The target is a helix-turn-helix protein from Chitinophagaceae: MAKSDKQPTVKQLSDSDIDQIFSRIGKILKEKRKQMDISLDDLAYESGVSRSTLTRMLDGEDVNVRNLLKVVYSLNLSIDQVISFKK

The starting antibody Fv, numbered sequentially along each chain: VH: QVQLQESGPGLVKPSETLSLTCTVSGGSGILRFQLRGWIRQPPGKGLEWIGSISRSGSTYYNPSLKSRVTISVDTSKNQFSLKMNSMTAADTAVYYCARLSYVLIGDDIRYPLGYVAYWGQGTLVTVSS VL: QSALTQPPSVSGAPGQRVAISCTGSSANIGGGNPVHWYQQLPRTAPKLLIYGSNKRASGVPDRFSGSQSGTSASLVITGLQPEDEADYFCQSTDSSGRALVFGTGTKVTVL

This is the structural model for those sequences.
Amino acid sequence: MAKSDKQPTVKQLSDSDIDQIFSRIGKILKEKRKQMDISLDDLAYESGVSRSTLTRMLDGEDVNVRNLLKVVYSLNLSIDQVISFKK
Amino acid sequence: QVQLQESGPGLVKPSETLSLTCTVSGGSGILRFQLRGWIRQPPGKGLEWIGSISRSGSTYYNPSLKSRVTISVDTSKNQFSLKMNSMTAADTAVYYCARLSYVLIGDDIRYPLGYVAYWGQGTLVTVSS
Amino acid sequence: QSALTQPPSVSGAPGQRVAISCTGSSANIGGGNPVHWYQQLPRTAPKLLIYGSNKRASGVPDRFSGSQSGTSASLVITGLQPEDEADYFCQSTDSSGRALVFGTGTKVTVL
């Protein structure tokens, strides 16, 4: 007979934690674009991601992973340089 | 700050091929992420676009020059080059290499509209027999 | 392919306002393609002055301004200075967006 009257506690990312991760992503991408001395329109054309989506991404807003991958690749970064769960 | 420097011969004989190289320095720009171009200016005259090369390697040439112009890139050396064959006295000009940038209309990425963000210093090429 | 038309020259005294027109066609400016402006000081390479029709490049004084309407664009210099004596070129793109189309150039003389 299974005994399980106590559920294990599962740690979940909070909405605040996720917002911080996206904020850090936006800052990293902003800095890299400035280092490469390319405009927002240049990055939009080169990545295939619209200027409005780039603006949201660089401001730390939630965007889909497909667009994030396109921008990270265009800036010659790897995903592990951009995404971190560290506080 | 991005810097561009043209190099190549200043004198070319009629019917020969001009070969110029542009070396890009400064900034952290990777050549494959930049639109590049060549523009010339006959002494005392206006500016003429020769051609451009995109990040994907697609080339675009001035229709009046297209038959004798080739633009290429060497990303390993951060360089791009111009070859123009069958030179004549009418081709005597200052030749500029250029880093181009885009302007987009609204959110439409299909039609990037180019302008010259940075000009090289220019090199005078004289075609004389 | 066809050049944008500019007046060959304009002149003004120090402190005055001068305007340089740039006239194209429906294939370029009239199609909504932005206009850019370059300053070429004597014996130097051109330098970006205005891009996207009305945006100043870094370091360009606010006495330079650009505008665009219909098939034409205009560069205005207010408070004209002796160092503004130069050639000025407008530029747009053709209907494909790929070819750069330059203006014929305008010499600005400061009297």

Every structure and outcome here is a computed prediction, not a lab measurement.

The first mutant pairs VH L104→F with VH P112→F, both in CDR-H3. L104 rests against target D41 and hydrogen-bonds to it through its own backbone, while P112 lies against target Y45. Compared with the starting design, our baseline, the pair is predicted to make a poorer binder. No reliable bound structure emerges, perhaps because the rings crowd the target's helix or because the loop needs proline's rigidity.

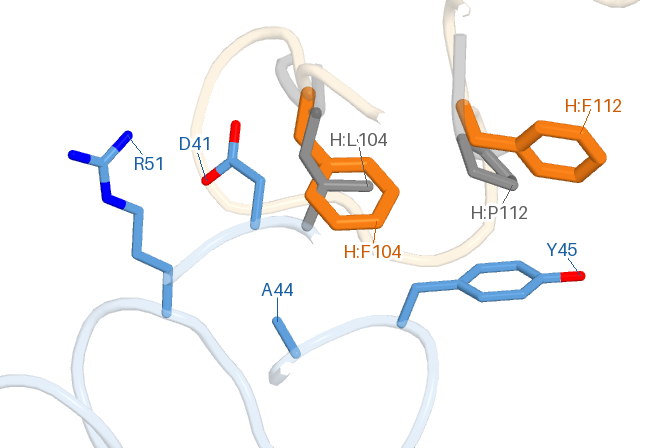
VH L104→F and P112→F beside target D41, A44, Y45 and R51, with old side chains gray, new ones orange and target residues blue. Dashes in these pictures mark polar contacts in a single prediction; a bond that most other predictions lack is treated as absent in the text.

Next come VH Q34→H in CDR-H1 and VL R98→K in CDR-L3, replacing residues that have no stable contact with the target. With these in place, predicted binding rises, and this mutant becomes the baseline. VH H34 brushes target M36, D37 and I38, while VL K98 makes no lasting contact. The histidine is the likelier contributor, though neither mutation is tested alone.

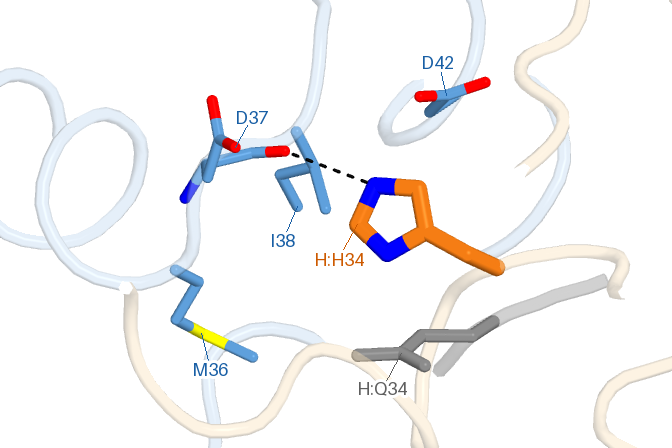
VH Q34→H near target M36, D37, I38 and D42.

VH Y102→S and L104→S change the middle of CDR-H3. Y102 sits against target D42 and Y45, with a backbone hydrogen bond to D42, and L104 holds target D41. What follows for modelled binding is impairment, with no dependable placement on the target. Serine can make the same backbone bonds, so the missing side-chain bulk is a plausible cause.

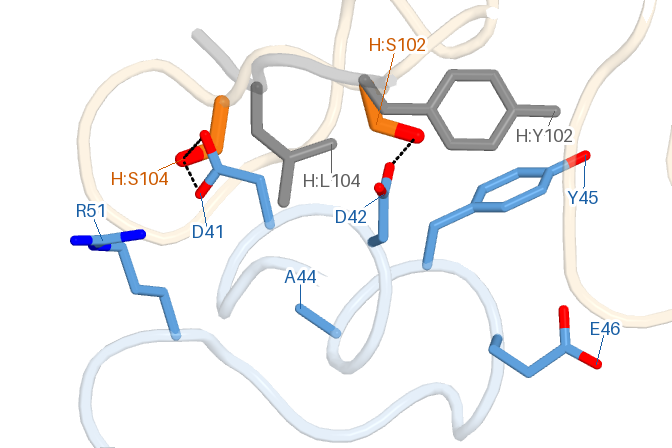
VH Y102→S and L104→S with target D41, D42, A44, Y45, E46 and R51.

VH V103→P and L104→Q alter a valine that only grazes target D41 and the leucine that rests on it. Predicted binding strength seems far lower than for the baseline, and the complex is left uncertain. Proline may bend the backbone between the hydrogen bonds on either side, and glutamine puts a polar group where a greasy one sat.

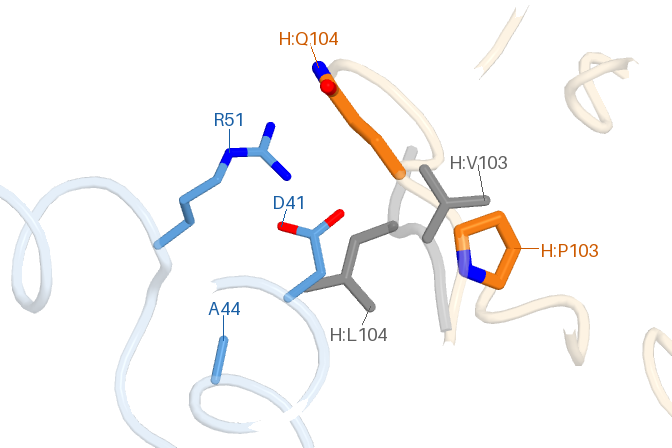
VH V103→P and L104→Q, overlaid on the baseline's pose, near target D41, A44 and R51.

VH R55→K and D107→N involve charged residues. R55, in CDR-H2, forms a salt bridge with target E46, and D107 hydrogen-bonds to target S50 and S52 and to the backbone of R51 and S52. Against the baseline, these mutations are predicted to leave a much poorer binder, with no trustworthy bound arrangement. Asparagine lacks the charge that suits the start of a helix, and lysine lacks arginine's broad, flat tip. Either could matter.

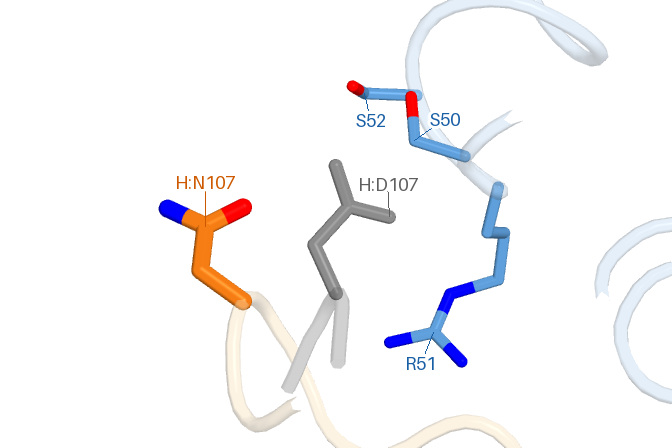
VH D107→N, overlaid on the baseline's pose, beside target S50, R51 and S52.

Another mutant combines VH F33→G with R55→L. F33, in CDR-H1, leans on target M36, and R55 pairs with target E46. With both in place, computed binding falls steeply and the antibody finds no convincing position. Removing a hydrophobic ring and a complementary charge probably loosens both CDRs at once.

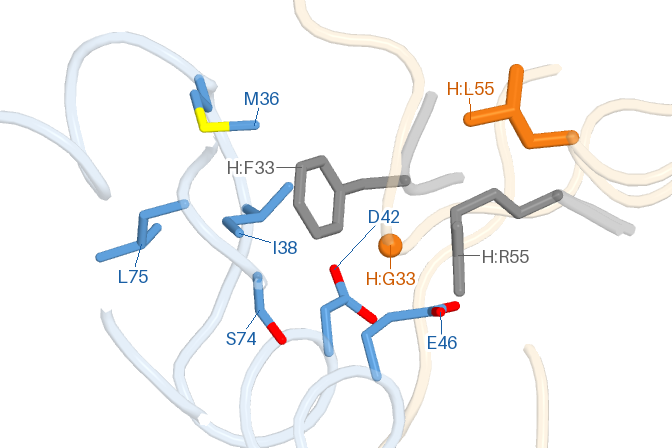
VH F33→G and R55→L, overlaid on the baseline's pose, with target M36, I38, D42, E46, S74 and L75.

The binder is next changed by VH S28→L, Y60→N and I109→L. S28 skims target Q35 and M36, Y60 has no regular partner, and I109 covers target A44 and G48. The predicted result is enhanced binding, and all three mutations join the baseline. VH L28 now nestles against Q35, L109 keeps the same partners, and N60 stays out of contact. Added packing at position 28 or a better fit at 109 could explain the gain.

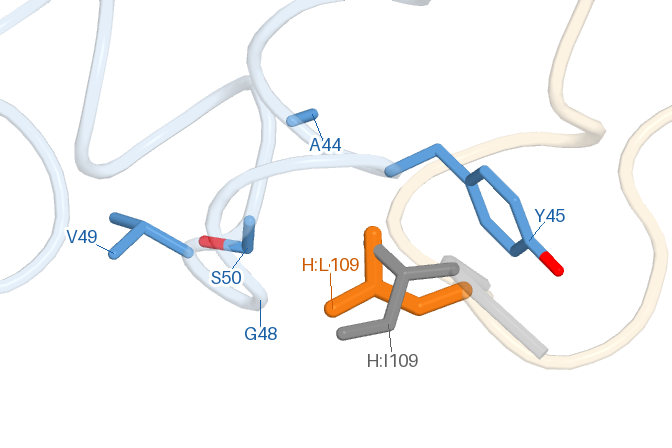
VH I109→L among target A44, Y45, G48, V49 and S50.

VH G106→Y and Y118→F both replace hydrogen-bonding residues: G106 reaches target R51 through its backbone, and Y118 bonds to target D37. Binding strength is expected to be lower than for the baseline. Both bonds disappear, although VH D107 picks up contact with R51. Phenylalanine has no hydroxyl to offer D37, and the turn at 106 may need glycine's flexibility.

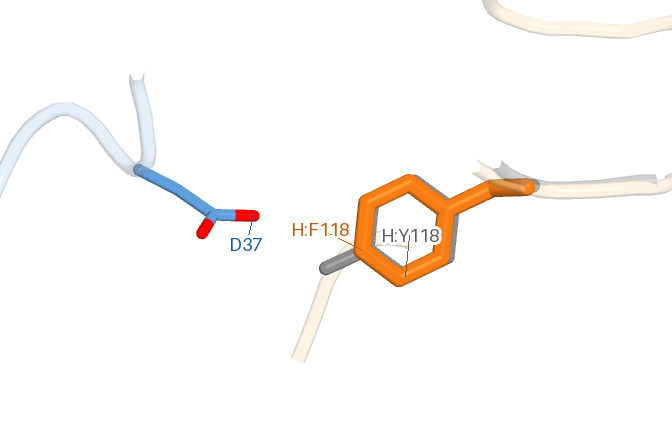
VH Y118→F beside target D37.

VH L28→H and L104→N swap the leucines that lie against target Q35 and D41, respectively. Relative to the baseline, this is predicted to give a far poorer binder, without a credible docked structure. Both replacements are more polar, so lost hydrophobic packing is a reasonable guess. Position 104 features in other weakened mutants too, but always alongside another mutation.

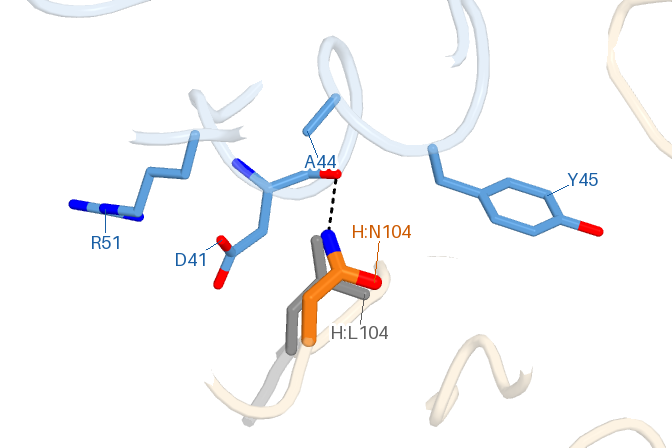
VH L104→N near target D41, A44, Y45 and R51.

VH F33→Y and L109→Y introduce tyrosines where F33 contacts target M36 and S74, and L109 contacts target A44 and G48. With these in place, modelled binding falls. VH Y33 keeps M36 and trades S74 for packing and a hydrogen bond with target N76, while VH Y109 retains only G48. A flat ring may fit that shallow patch less well than leucine, and the new hydrogen bond is not enough to rescue the pair.

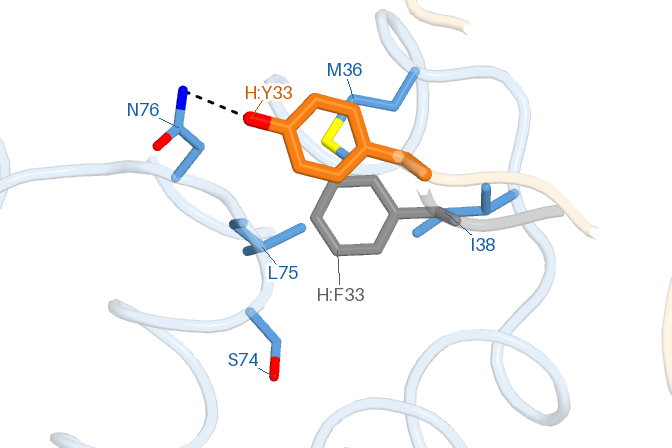
VH F33→Y with target M36, I38, S74, L75 and N76.

VH V103→Y and Y111→R change a residue at the fringe of target D41 and one with no persistent target contact. What follows for predicted binding is enhancement, so both are carried forward. The new side chains touch the target no more than the old ones did. Elsewhere, VH F33 gains contact with target N76, and VH H34 hydrogen-bonds to the backbone of target M36. The benefit may be indirect, through how the loops settle.

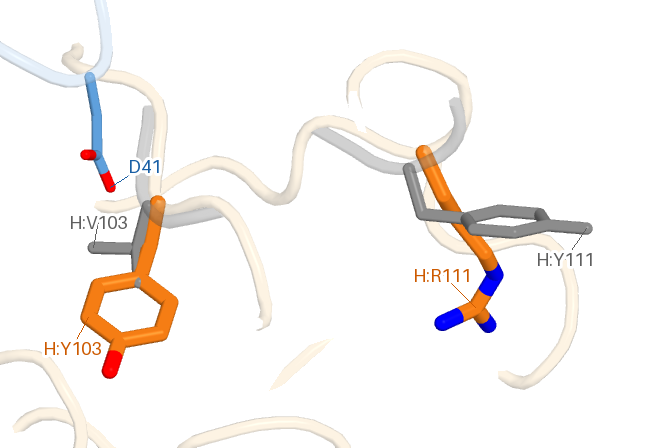
VH V103→Y and Y111→R, with target D41.

Now VH L28→F, G106→A and L109→M arrive together. The old residues meet target Q35, R51 and the A44/G48 patch, respectively. Computed binding strength seems lower than for the baseline. Packing actually spreads, with VH F28 adding target M36 and VH M109 adding target Y45 and V49. But VH A106 loses the bond to R51, and VH D107 loses its bonds to target S52. As with tyrosine at 106, a side chain here may distort the turn, at a cost that extra packing does not repay.

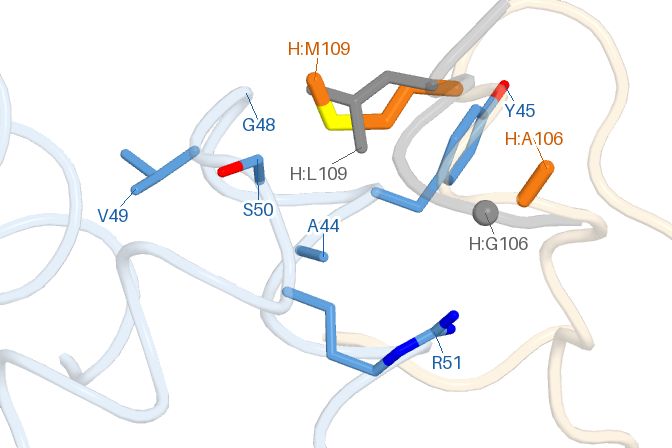
VH G106→A and L109→M with target A44, Y45, G48, V49, S50 and R51.

VH L28→F returns with VH Y103→L and P112→V. L28 touches target Q35, Y103 lightly meets target D41, and P112 sits on target Y45. Against the baseline, the trio is predicted to leave a much poorer binder, whose position is unresolved. Since F28 appeared in a well-defined complex before, suspicion falls on the CDR-H3 mutations, particularly the loss of the loop-stiffening proline.

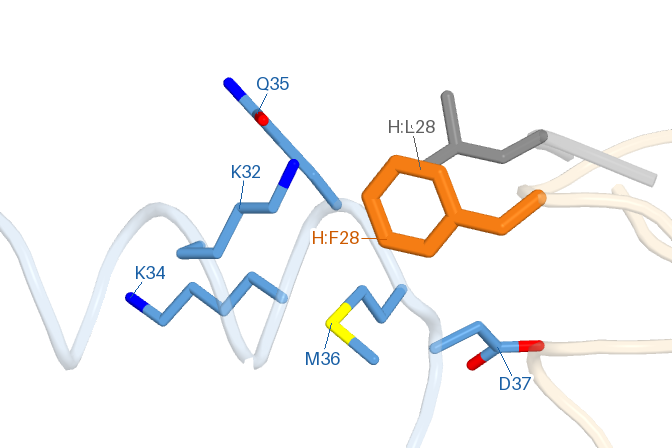
VH L28→F, overlaid on the baseline's pose, near target K32, K34, Q35, M36 and D37.

VH Y102→G and L109→F replace the tyrosine on target D42 and Y45 and the leucine over target A44 and G48. With these in place, predicted binding falls sharply, and no clear binding mode remains. Glycine, like serine earlier, removes the ring that meets Y45, and phenylalanine may share tyrosine's awkward fit at 109.

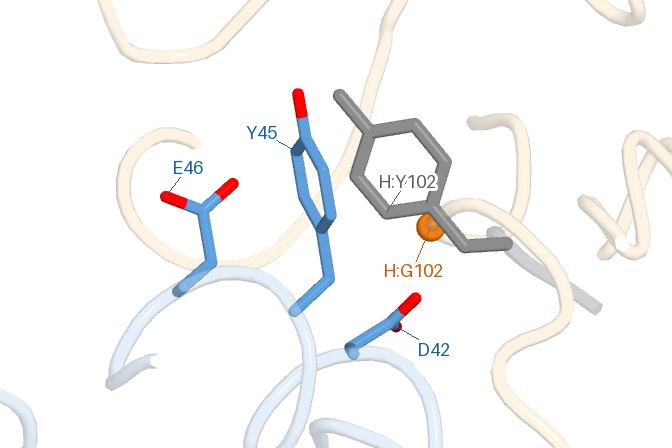
VH Y102→G, overlaid on the baseline's pose, beside target D42, Y45 and E46.

VH L35→P and R36→W change adjacent CDR-H1 residues, neither in steady contact with the target. The modelled effect on binding is enhancement, making this the baseline. The new residues also stay off the target, but VH I30 now reaches target M36, and VH F33 adds target I38 and L75. Meanwhile VH R55 loses its salt bridge to target E46, VH Y102 its packing on target D42, and VH D107 its bond to the backbone of target S52. A reshaped CDR-H1 may improve hydrophobic packing enough to outweigh those losses.

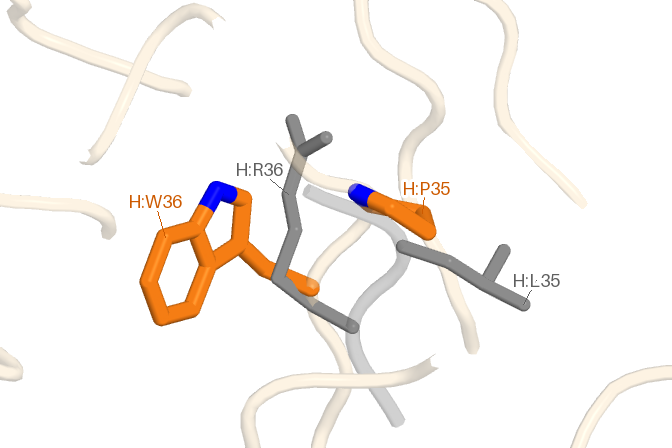
VH L35→P and R36→W, with no target residue close enough to draw.

That mutant is the best overall, predicted to bind far better than the start and with a confidently modelled interface. It carries VH S28→L, Q34→H, L35→P, R36→W, Y60→N, V103→Y, I109→L and Y111→R, plus VL R98→K.

Its sequences are: VH: QVQLQESGPGLVKPSETLSLTCTVSGGLGILRFHPWGWIRQPPGKGLEWIGSISRSGSTNYNPSLKSRVTISVDTSKNQFSLKMNSMTAADTAVYYCARLSYYLIGDDLRRPLGYVAYWGQGTLVTVSS VL: QSALTQPPSVSGAPGQRVAISCTGSSANIGGGNPVHWYQQLPRTAPKLLIYGSNKRASGVPDRFSGSQSGTSASLVITGLQPEDEADYFCQSTDSSGKALVFGTGTKVTVL

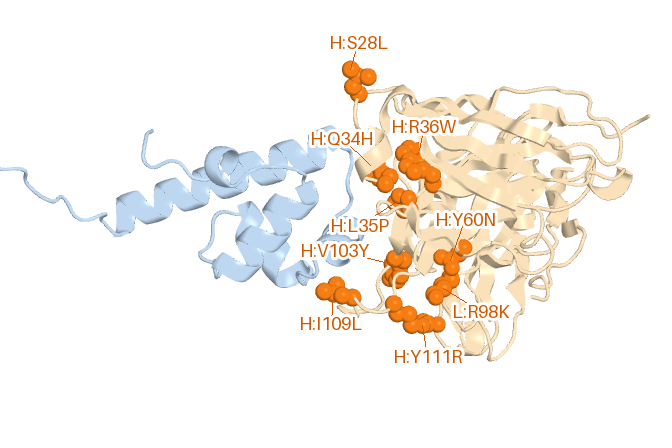
The final complex, with the target pale blue, the binder pale orange and side chains that differ from the start as orange spheres.

The predictions favor an interface carried by VH, though paired and triple mutations leave each position's role an inference. Target M36, I38 and L75 suit hydrophobic cover from VH I30 and F33, with VH H34 bonding to the M36 backbone. The acidic stretch suits hydrogen-bond donors and positive charge: VH R99 at target D37, VH S101 at D42 and VH R55 against E46, although that last salt bridge appears dispensable.

Along the target's D41–Y45 helix, the favored designs keep an aromatic ring at VH 102, leucine at 104 and proline at 112, with backbone hydrogen bonds to target D41 and D42. Target A44, G48 and V49 suit a branched aliphatic residue at VH 109, while target S50 and R51 suit glycine at VH 106 followed by aspartate at 107.

The predictions argue against shrinking VH 33 or 102, replacing the leucine at 104 or the proline at 112, adding a side chain at 106, or putting a ring at 109. They favor keeping that CDR-H3 core and tuning CDR-H1 and nearby residues, including ones that never touch the target.